# Mutating a nanobody against the thioesterase PaaI

Target, the bacterial hydroxyphenylacetyl-CoA thioesterase PaaI: MQQQAEKVVKTMLEKDAYSRWLGIELVKIAPGTAVVRMKVRGEMLNGFGVCHGGITYALADSAFAFAANTQGRISMSIQNSISYTRQVQLDDLLTASAVESSPGDKIAVYDVIVTNQRNEEVALFRGTVYRTSKELIAHA

Starting nanobody, numbered sequentially along its chain: QVQLQESGGGLVQAGGSLRLSCAVSGISISNLLLYWYRQAPGKQRELVAIINTDGTTLYADSAKGRFTISRDNTKNTVYLQMDNLKPEDTAVYYCNALLEEDDYWGQGTQVTVSS

Structure prediction before any mutation:
Amino acid sequence: MQQQAEKVVKTMLEKDAYSRWLGIELVKIAPGTAVVRMKVRGEMLNGFGVCHGGITYALADSAFAFAANTQGRISMSIQNSISYTRQVQLDDLLTASAVESSPGDKIAVYDVIVTNQRNEEVALFRGTVYRTSKELIAHA
Amino acid sequence: QVQLQESGGGLVQAGGSLRLSCAVSGISISNLLLYWYRQAPGKQRELVAIINTDGTTLYADSAKGRFTISRDNTKNTVYLQMDNLKPEDTAVYYCNALLEEDDYWGQGTQVTVSS
Repeated sequence: MQQQAEKVVKTMLEKDAYSRWLGIELVKIAPGTAVVRMKVRGEMLNGFGVCHGGITYALADSAFAFAANTQGRISMSIQNSISYTRQVQLDDLLTASAVESSPGDKIAVYDVIVTNQRNEEVALFRGTVYRTSKELIAHA
Repeated sequence: QVQLQESGGGLVQAGGSLRLSCAVSGISISNLLLYWYRQAPGKQRELVAIINTDGTTLYADSAKGRFTISRDNTKNTVYLQMDNLKPEDTAVYYCNALLEEDDYWGQGTQVTVSS
């Protein structure tokens, strides 16, 4: 069971060029949860020298997607919201911790908290998935 | 040297309560992102709860409404209050702290819920 969740998410990351370009690393993966992190690079900054909100969103969205697919069923995002609660700077190490807060056969809700290297909250994210009947990894 | 030590586990009847403690030494918890995980025999380790430095909490569905994570920075201790325990809650419970690139784990405390 632990091996399946990790296998699914590692397979997703291998095929997810965007998450790899972001530099997303898996920290902890378990059923219905994912903890990932990335470092903010210079090319992620806006014209004012701070991290684009889209980057923080992308990290949270990746954690959400990994958590949602730990059981192996293909799940698609249908609604997401994010509140940015602290400015993000160059070289910040961001951690996104996603947890399934409302499970369901078709509709499931996940909460994500994003923190910096000082463990200050920088964003709160909530995402909803639709679960399909198709599996990411075929069973033998 | 950072050390996490869980305590408060034991045997309890279904419907009962336990309060787990995780005493942290070697660093102040005031700046730590803190987690409780659990692992039953033959099952995957699963997240139970998260608490951040500002008191924001997240709970796994299995814990919502029954478990409460809290912190006491003056005692350098994080807690998991577990109410209305069920046999399915039987597991080793682990305290976990994340600081930058360091991932600290305690040794775990056994919780056994009998019917």

Every structure and outcome here comes from a prediction, with nothing measured in the laboratory.

## Mutant 1

The starting nanobody is the first reference. Its L32 grazes target N119, D54 sits near the like-charged target E121, and L58 rests on target V99, D111 and I113. What do L32T, D54R and L58Y do?

The mutant is less likely to bind, by the model, and has no reliable pose. Arginine removes the like-charge pairing, so the cost may lie in its length, in tyrosine's bulk or in the change at 32.

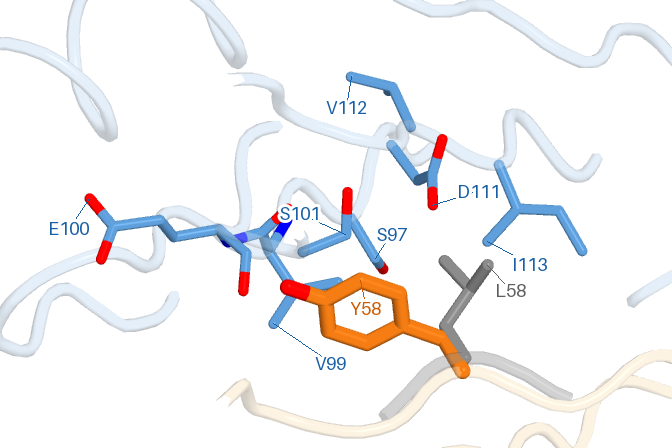
L58Y is overlaid on the reference pose near target V99, D111 and I113, with the old side chain gray, the new one orange and target residues blue. Only one of the repeated predictions is pictured each time, with dashes for its possible hydrogen bonds; the text follows the consensus of the predictions, so the two can differ.

## Mutant 2

In the binder's CDR3, N96 hydrogen-bonds to target K28 and D103 forms a salt bridge with it. How does N96Y with D103E fare?

A weaker binder is expected, and its placement is uncertain. Glutamate keeps the charge, but its extra length or the tyrosine ring may disturb the arrangement around the lysine.

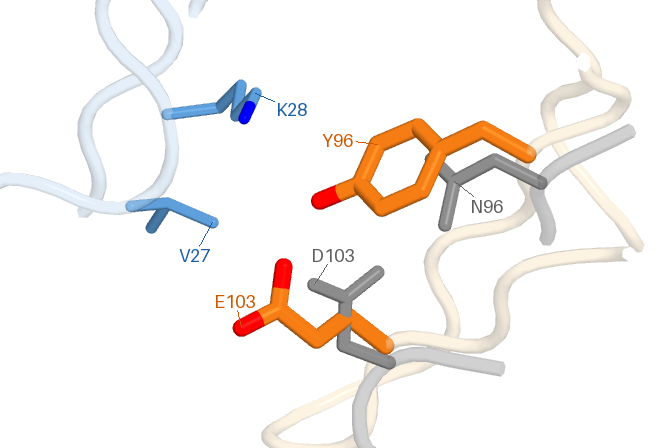
N96Y and D103E are shown with target V27 and K28.

## Mutant 3

Binder L32 and L99 skim target N119. In CDR2, T56 touches target I113 and hydrogen-bonds to E121, while L58 covers the V99 and I113 patch. What follows from L32Y, T56D, L58E and L99Y?

By the model, binding becomes far less likely. No dependable pose emerges, but the new acids would lie near target E121 and D111, where repulsion is plausible.

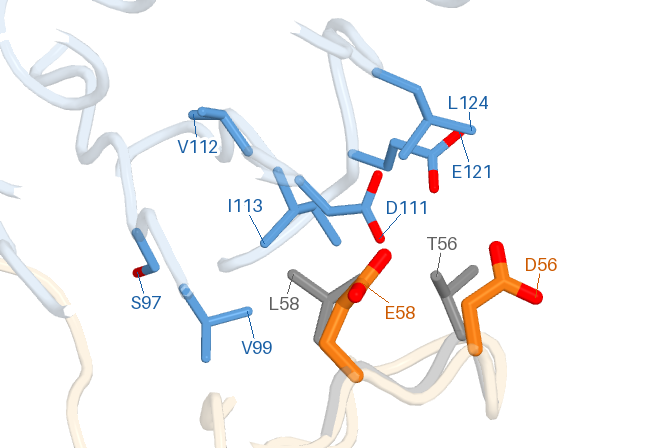
L58E and T56D are overlaid on the reference pose near target D111, I113 and E121.

## Mutant 4

L32V shortens a binder residue that hardly reaches target N119, and L58R puts a positive charge where leucine meets target V99, D111 and I113. What is the result?

This is expected to be a much weaker binder, with no settled pose. Pairing with D111 may not repay the loss of leucine's fit against the nonpolar residues, though L32V could contribute.

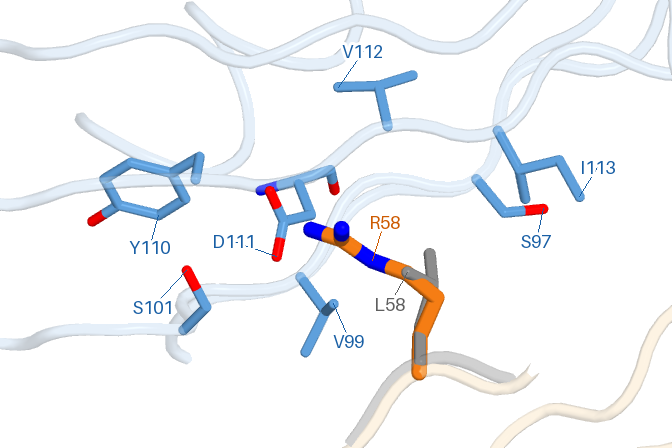
L58R is overlaid on the reference pose near target V99, D111 and I113.

## Mutant 5

Binder L32 lies at the fringe by target N119, and T56 contacts target I113 and hydrogen-bonds to E121. How do L32I and T56V compare?

The mutant is far more likely to bind, by the model, and becomes the reference. I32 stays peripheral, while V56 rests against I113 and E121. Binder D54 trades its like-charge encounter for a hydrogen bond to E121's backbone. Binder L98 loses its backbone bond to N119 but meets target R37, to which L99 now bonds through the backbone. These shifts may explain the gain, though neither mutation is isolated.

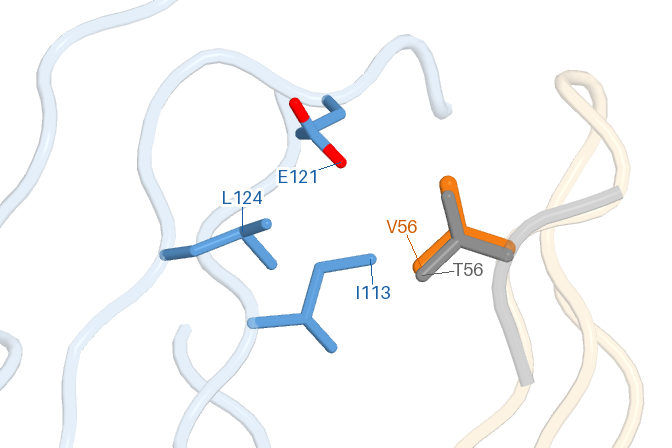
T56V is shown with target I113, E121 and L124.

## Mutant 6

Binder L33 and T53 lean on target N119, with T53 also bonding to its backbone. Binder Y35 touches target V35 and hydrogen-bonds to S97, and L58 spans target V99 and D111 to I113. What about L33F, Y35G, T53A and L58E?

Expect a much weaker binder. The pose is unresolved, but glycine and alanine remove hydrogen-bonding groups, and glutamate probably suits the neighborhood of D111 poorly.

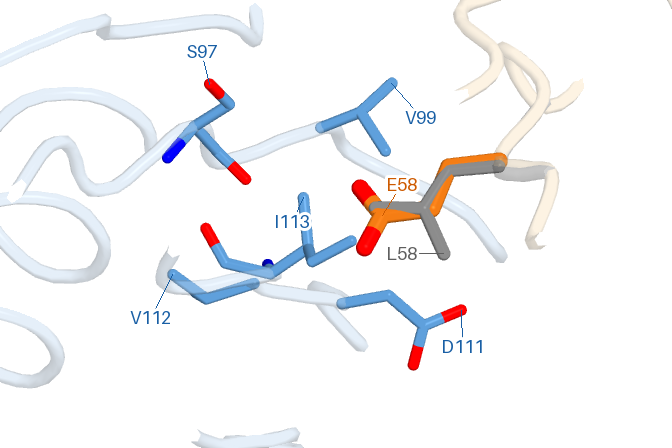
L58E is overlaid on the reference pose near target V99, D111 and I113.

## Mutant 7

Binder L33 contacts target N119, V56 contacts I113 and E121, and E100 lies on L93 with a backbone bond to R37. What happens with L33Y, V56I and E100W?

The model rates binding far less likely and cannot place the mutant reliably. Every new side chain is larger, so crowding is a reasonable guess.

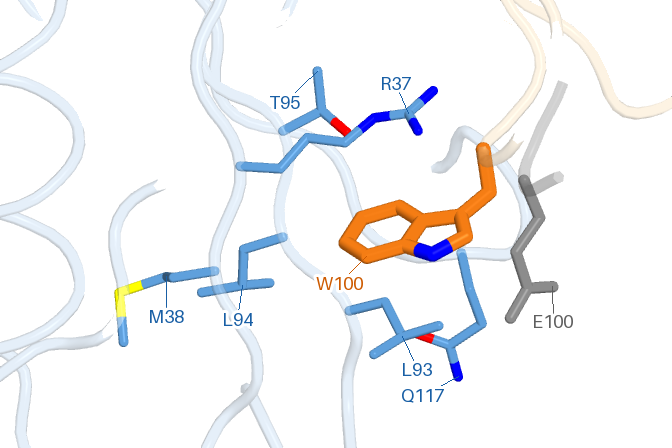
E100W is shown with target R37, L93 and Q117.

## Mutant 8

Binder Y59 brushes target V99 and S101, N96 and D103 hold target K28, and L98 rests on target V27 and R37. Where do Y59I, N96D, L98R and D103N lead?

They give what is expected to be a much weaker binder, without a trustworthy pose. D103N removes the salt-bridging charge, which N96D may not replace, and L98R brings a positive charge toward R37.

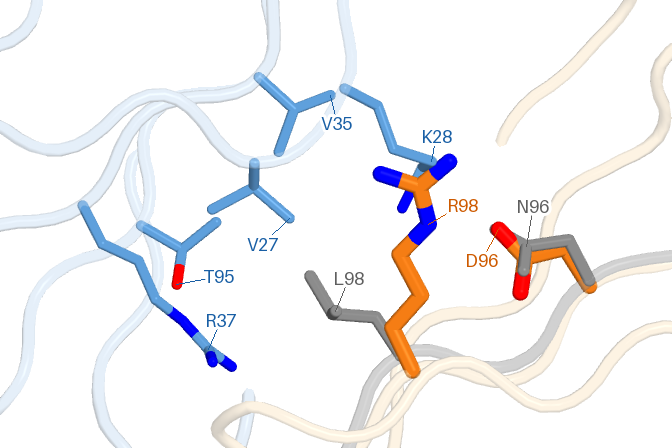
L98R and N96D are overlaid on the reference pose near target V27, K28 and R37.

## Mutant 9

In CDR1, binder N31 makes a backbone hydrogen bond to target N119, while CDR2's V56 lies against target I113 and E121. What do N31I and V56T bring?

Binding is far less likely, by the model. I31 keeps the backbone bond, but T56 only grazes E121. Binder D54 loses its bond to E121's backbone and again faces its charge, and L58 leaves target V112. With aspartate at 54, valine at 56 may seat CDR2 better, though N31I is not ruled out.

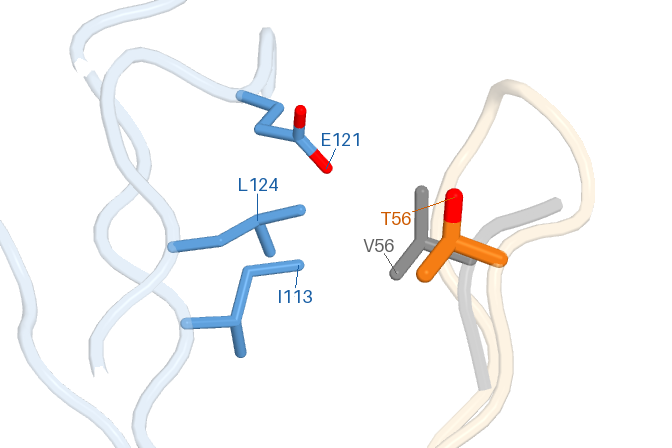
V56T is shown with target I113, E121 and L124.

## Mutant 10

Binder L33 touches target N119, and Y35 touches target V35 and hydrogen-bonds to S97. Binder L99 and E100 make backbone bonds to target R37, with E100 also on L93. How do L33T, Y35F, L99N and E100Y fare?

The mutant is expected to be a weaker binder. T33 adds a hydrogen bond to N119, Y100 lies against R37 and L93 with its backbone bond intact, and binder D54 reaches target E120. However, F35 lacks the hydroxyl for S97 and scarcely meets the target, and N99 loses the R37 bond. These losses may outweigh the gains.

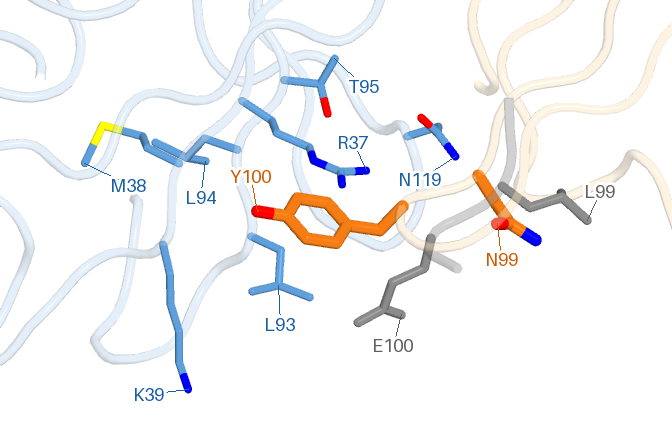
E100Y and L99N are shown with target R37, L93 and N119.

## Mutant 11

Binder L33 and T53 both contact target N119, T53 also bonding to its backbone, and V56 meets target I113 and E121. What comes of L33I, T53V and V56T?

By the model, this mutant is far less likely to bind. With no firm pose, contacts cannot explain why, although V56T also appears in mutant 9.

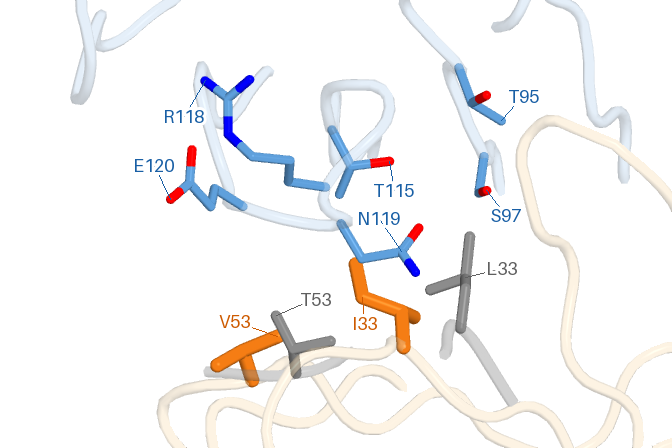
L33I and T53V are shown with target T115, N119 and E120.

## Mutant 12

Binder I32 and Y59 touch the target only lightly, T53 bonds to target N119's backbone, and E100 meets target R37 and L93. What do I32S, T53I, Y59I and E100W do?

A much weaker binder is expected, and its pose is unclear. T53I removes a hydroxyl and E100W swaps an acid near R37 for a large ring, but the cause cannot be singled out.

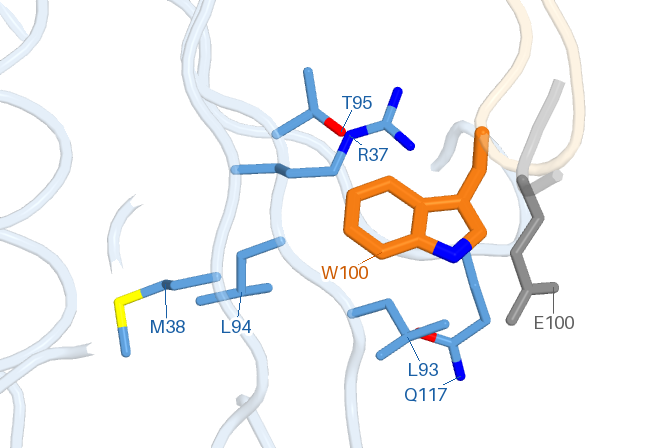
E100W is shown with target R37, L93 and Q117.

## Mutant 13

Binder T53 holds target N119, L98 lies on target V27 and R37, and E100 meets R37 and L93. How does the combination T53N, L98F and E100Y compare?

It is far less likely to bind, by the model, which finds no convincing placement. The added rings in CDR3 may crowd R37.

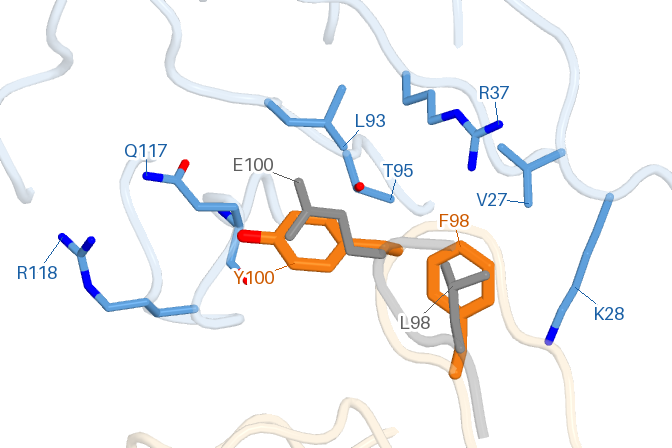
L98F and E100Y are shown with target V27, R37 and L93.

## Mutant 14

Binder I32 skims target N119, N52 touches I113 and bonds to N119's backbone, and L58 covers the V99 and I113 patch. What is the effect of I32S, N52R and L58R?

The expectation is a much weaker binder, with an uncertain pose. Long, charged side chains on either side of I113 probably fit badly, despite the target acids nearby.

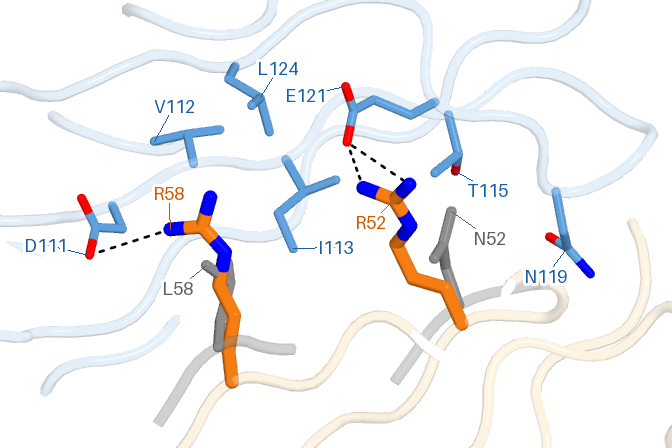
L58R and N52R are shown with target D111, I113, N119 and E121.

## Mutant 15

Binder N31 and T53 hydrogen-bond to target N119, D54 bonds to target E121's backbone, and V56 rests on I113 and E121. What results from N31I, T53V, D54E and V56T?

This mutant is expected to be a stronger binder and becomes the reference. I31 keeps its backbone bond. V53 gives up threonine's bond but lies against N119 and E120, and T56 touches I113 and bonds to E121. E54 keeps the bond to E121's backbone, contacts E120 and forms a salt bridge with target R86.

Mutant 9 differs only in lacking T53V and D54E, so that pair accounts for the turnaround. Glutamate's longer reach to R86 is a likely reason, but the pair's effects are not separated.

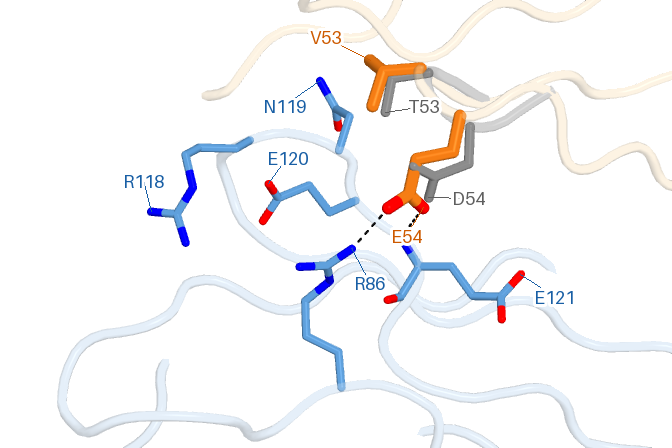
T53V and D54E are shown with target R86, N119, E120 and E121.

## Mutant 16

Binder I31 bonds to target N119 through its backbone, I32 grazes N119, and L99 now only brushes target R37. What do I31S, I32L and L99N change?

The model finds binding more likely, and this becomes the reference. S31 keeps the backbone bond, L32 stays peripheral, and N99 makes a backbone bond to R37. Binder L98 regains its backbone bond to N119, and E100 reaches target Q117. Since N99 makes no such bond in mutant 10, the gain may reflect how the loops settle together.

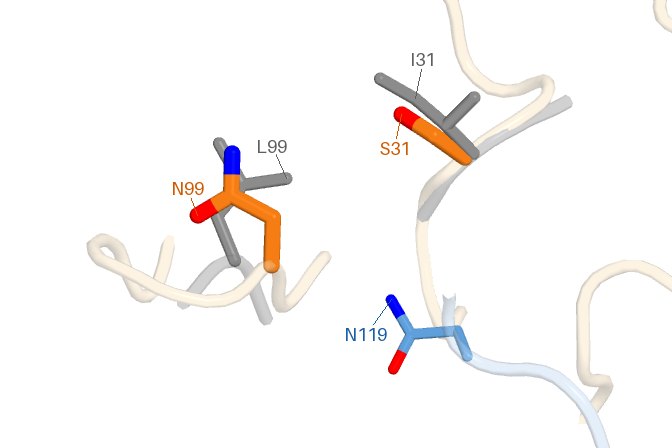
I31S and L99N are shown with target N119.

## Mutant 17

Binder L32 skims target N119, Y35 meets target K28, V35 and S97, N52 meets I113 and N119, and D103 pairs with K28. How do L32H, Y35D, N52W and D103E fare?

The mutant is expected to be a much weaker binder and lacks a credible pose. Aspartate cannot fill the tyrosine's space, and tryptophan may be too large at 52.

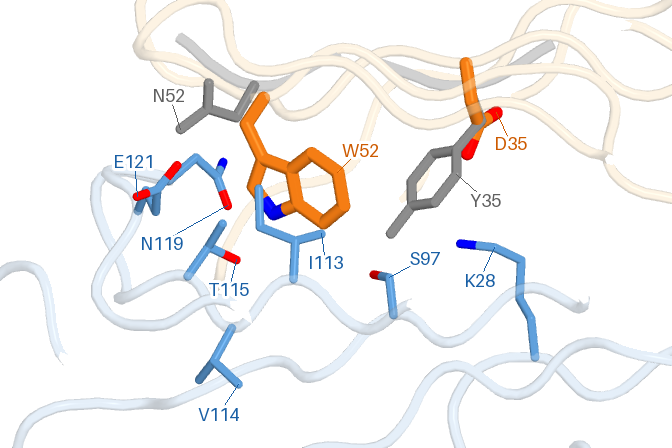
N52W and Y35D are overlaid on the reference pose near target K28, S97, I113 and N119.

## Mutant 18

Binder V53 rests on target N119 and E120, while E54 pairs with target R86 and contacts E120 and E121. What happens with V53W and E54S?

Binding becomes far less likely, by the model, with no reliable pose. Serine cannot form the salt bridge, and tryptophan may crowd the target's loop.

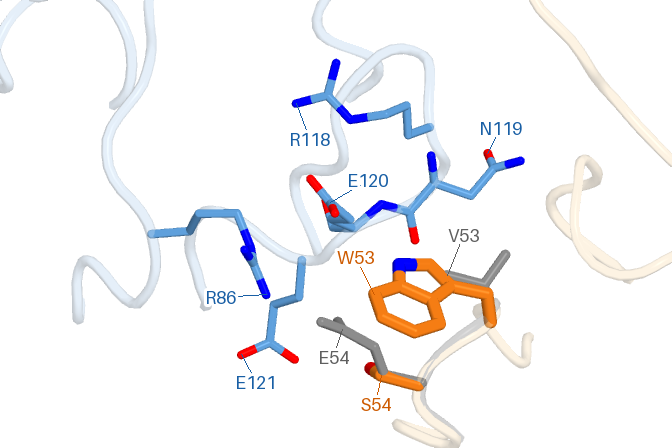
V53W and E54S are shown with target R86, N119, E120 and E121.

## The resulting design

Mutant 16 is the best overall. It has a confidently predicted interface and is expected to be a much stronger binder than the start, from which it differs by N31S, T53V, D54E and L99N.

Its sequence: QVQLQESGGGLVQAGGSLRLSCAVSGISISSLLLYWYRQAPGKQRELVAIINVEGTTLYADSAKGRFTISRDNTKNTVYLQMDNLKPEDTAVYYCNALNEEDDYWGQGTQVTVSS

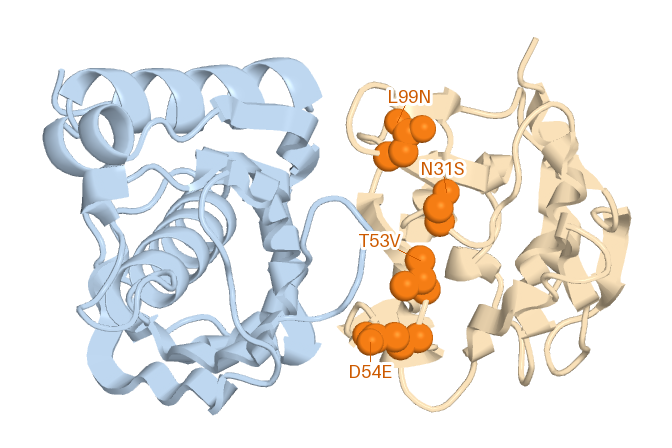
The final complex shows the target in pale blue, the binder in pale orange and the side chains changed from the start as orange spheres.

## What this target wants

Every mutant changes several residues, so preferences at single positions are inferences.

In CDR2, the predictions favor compact V53 against target N119 and E120, together with E54, an acid long enough to reach R86. Threonine at 56 suits that pair, whereas valine fares better in the designs with D54. Binder N52 and L58 flank target I113, and every mutant with a charged or aromatic replacement at either position does worse.

Around target K28, the predictions favor keeping binder N96 and D103 as polar partners, along with Y35, whose hydroxyl bonds to S97. Binder L33 and L98 supply moderate nonpolar bulk against N119 and against V27 and R37, respectively. Positions 31, 99 and 100 hydrogen-bond through the backbone, so loop shape may matter most there. Framework residues Y37, Q44, L47, D61, K64 and W105 also contact the target but are untested.

The predictions argue against large rings at binder positions 33, 52, 53, 98 and 100, and against charge at 58. They favor modest changes that preserve the packing and extend a polar contact.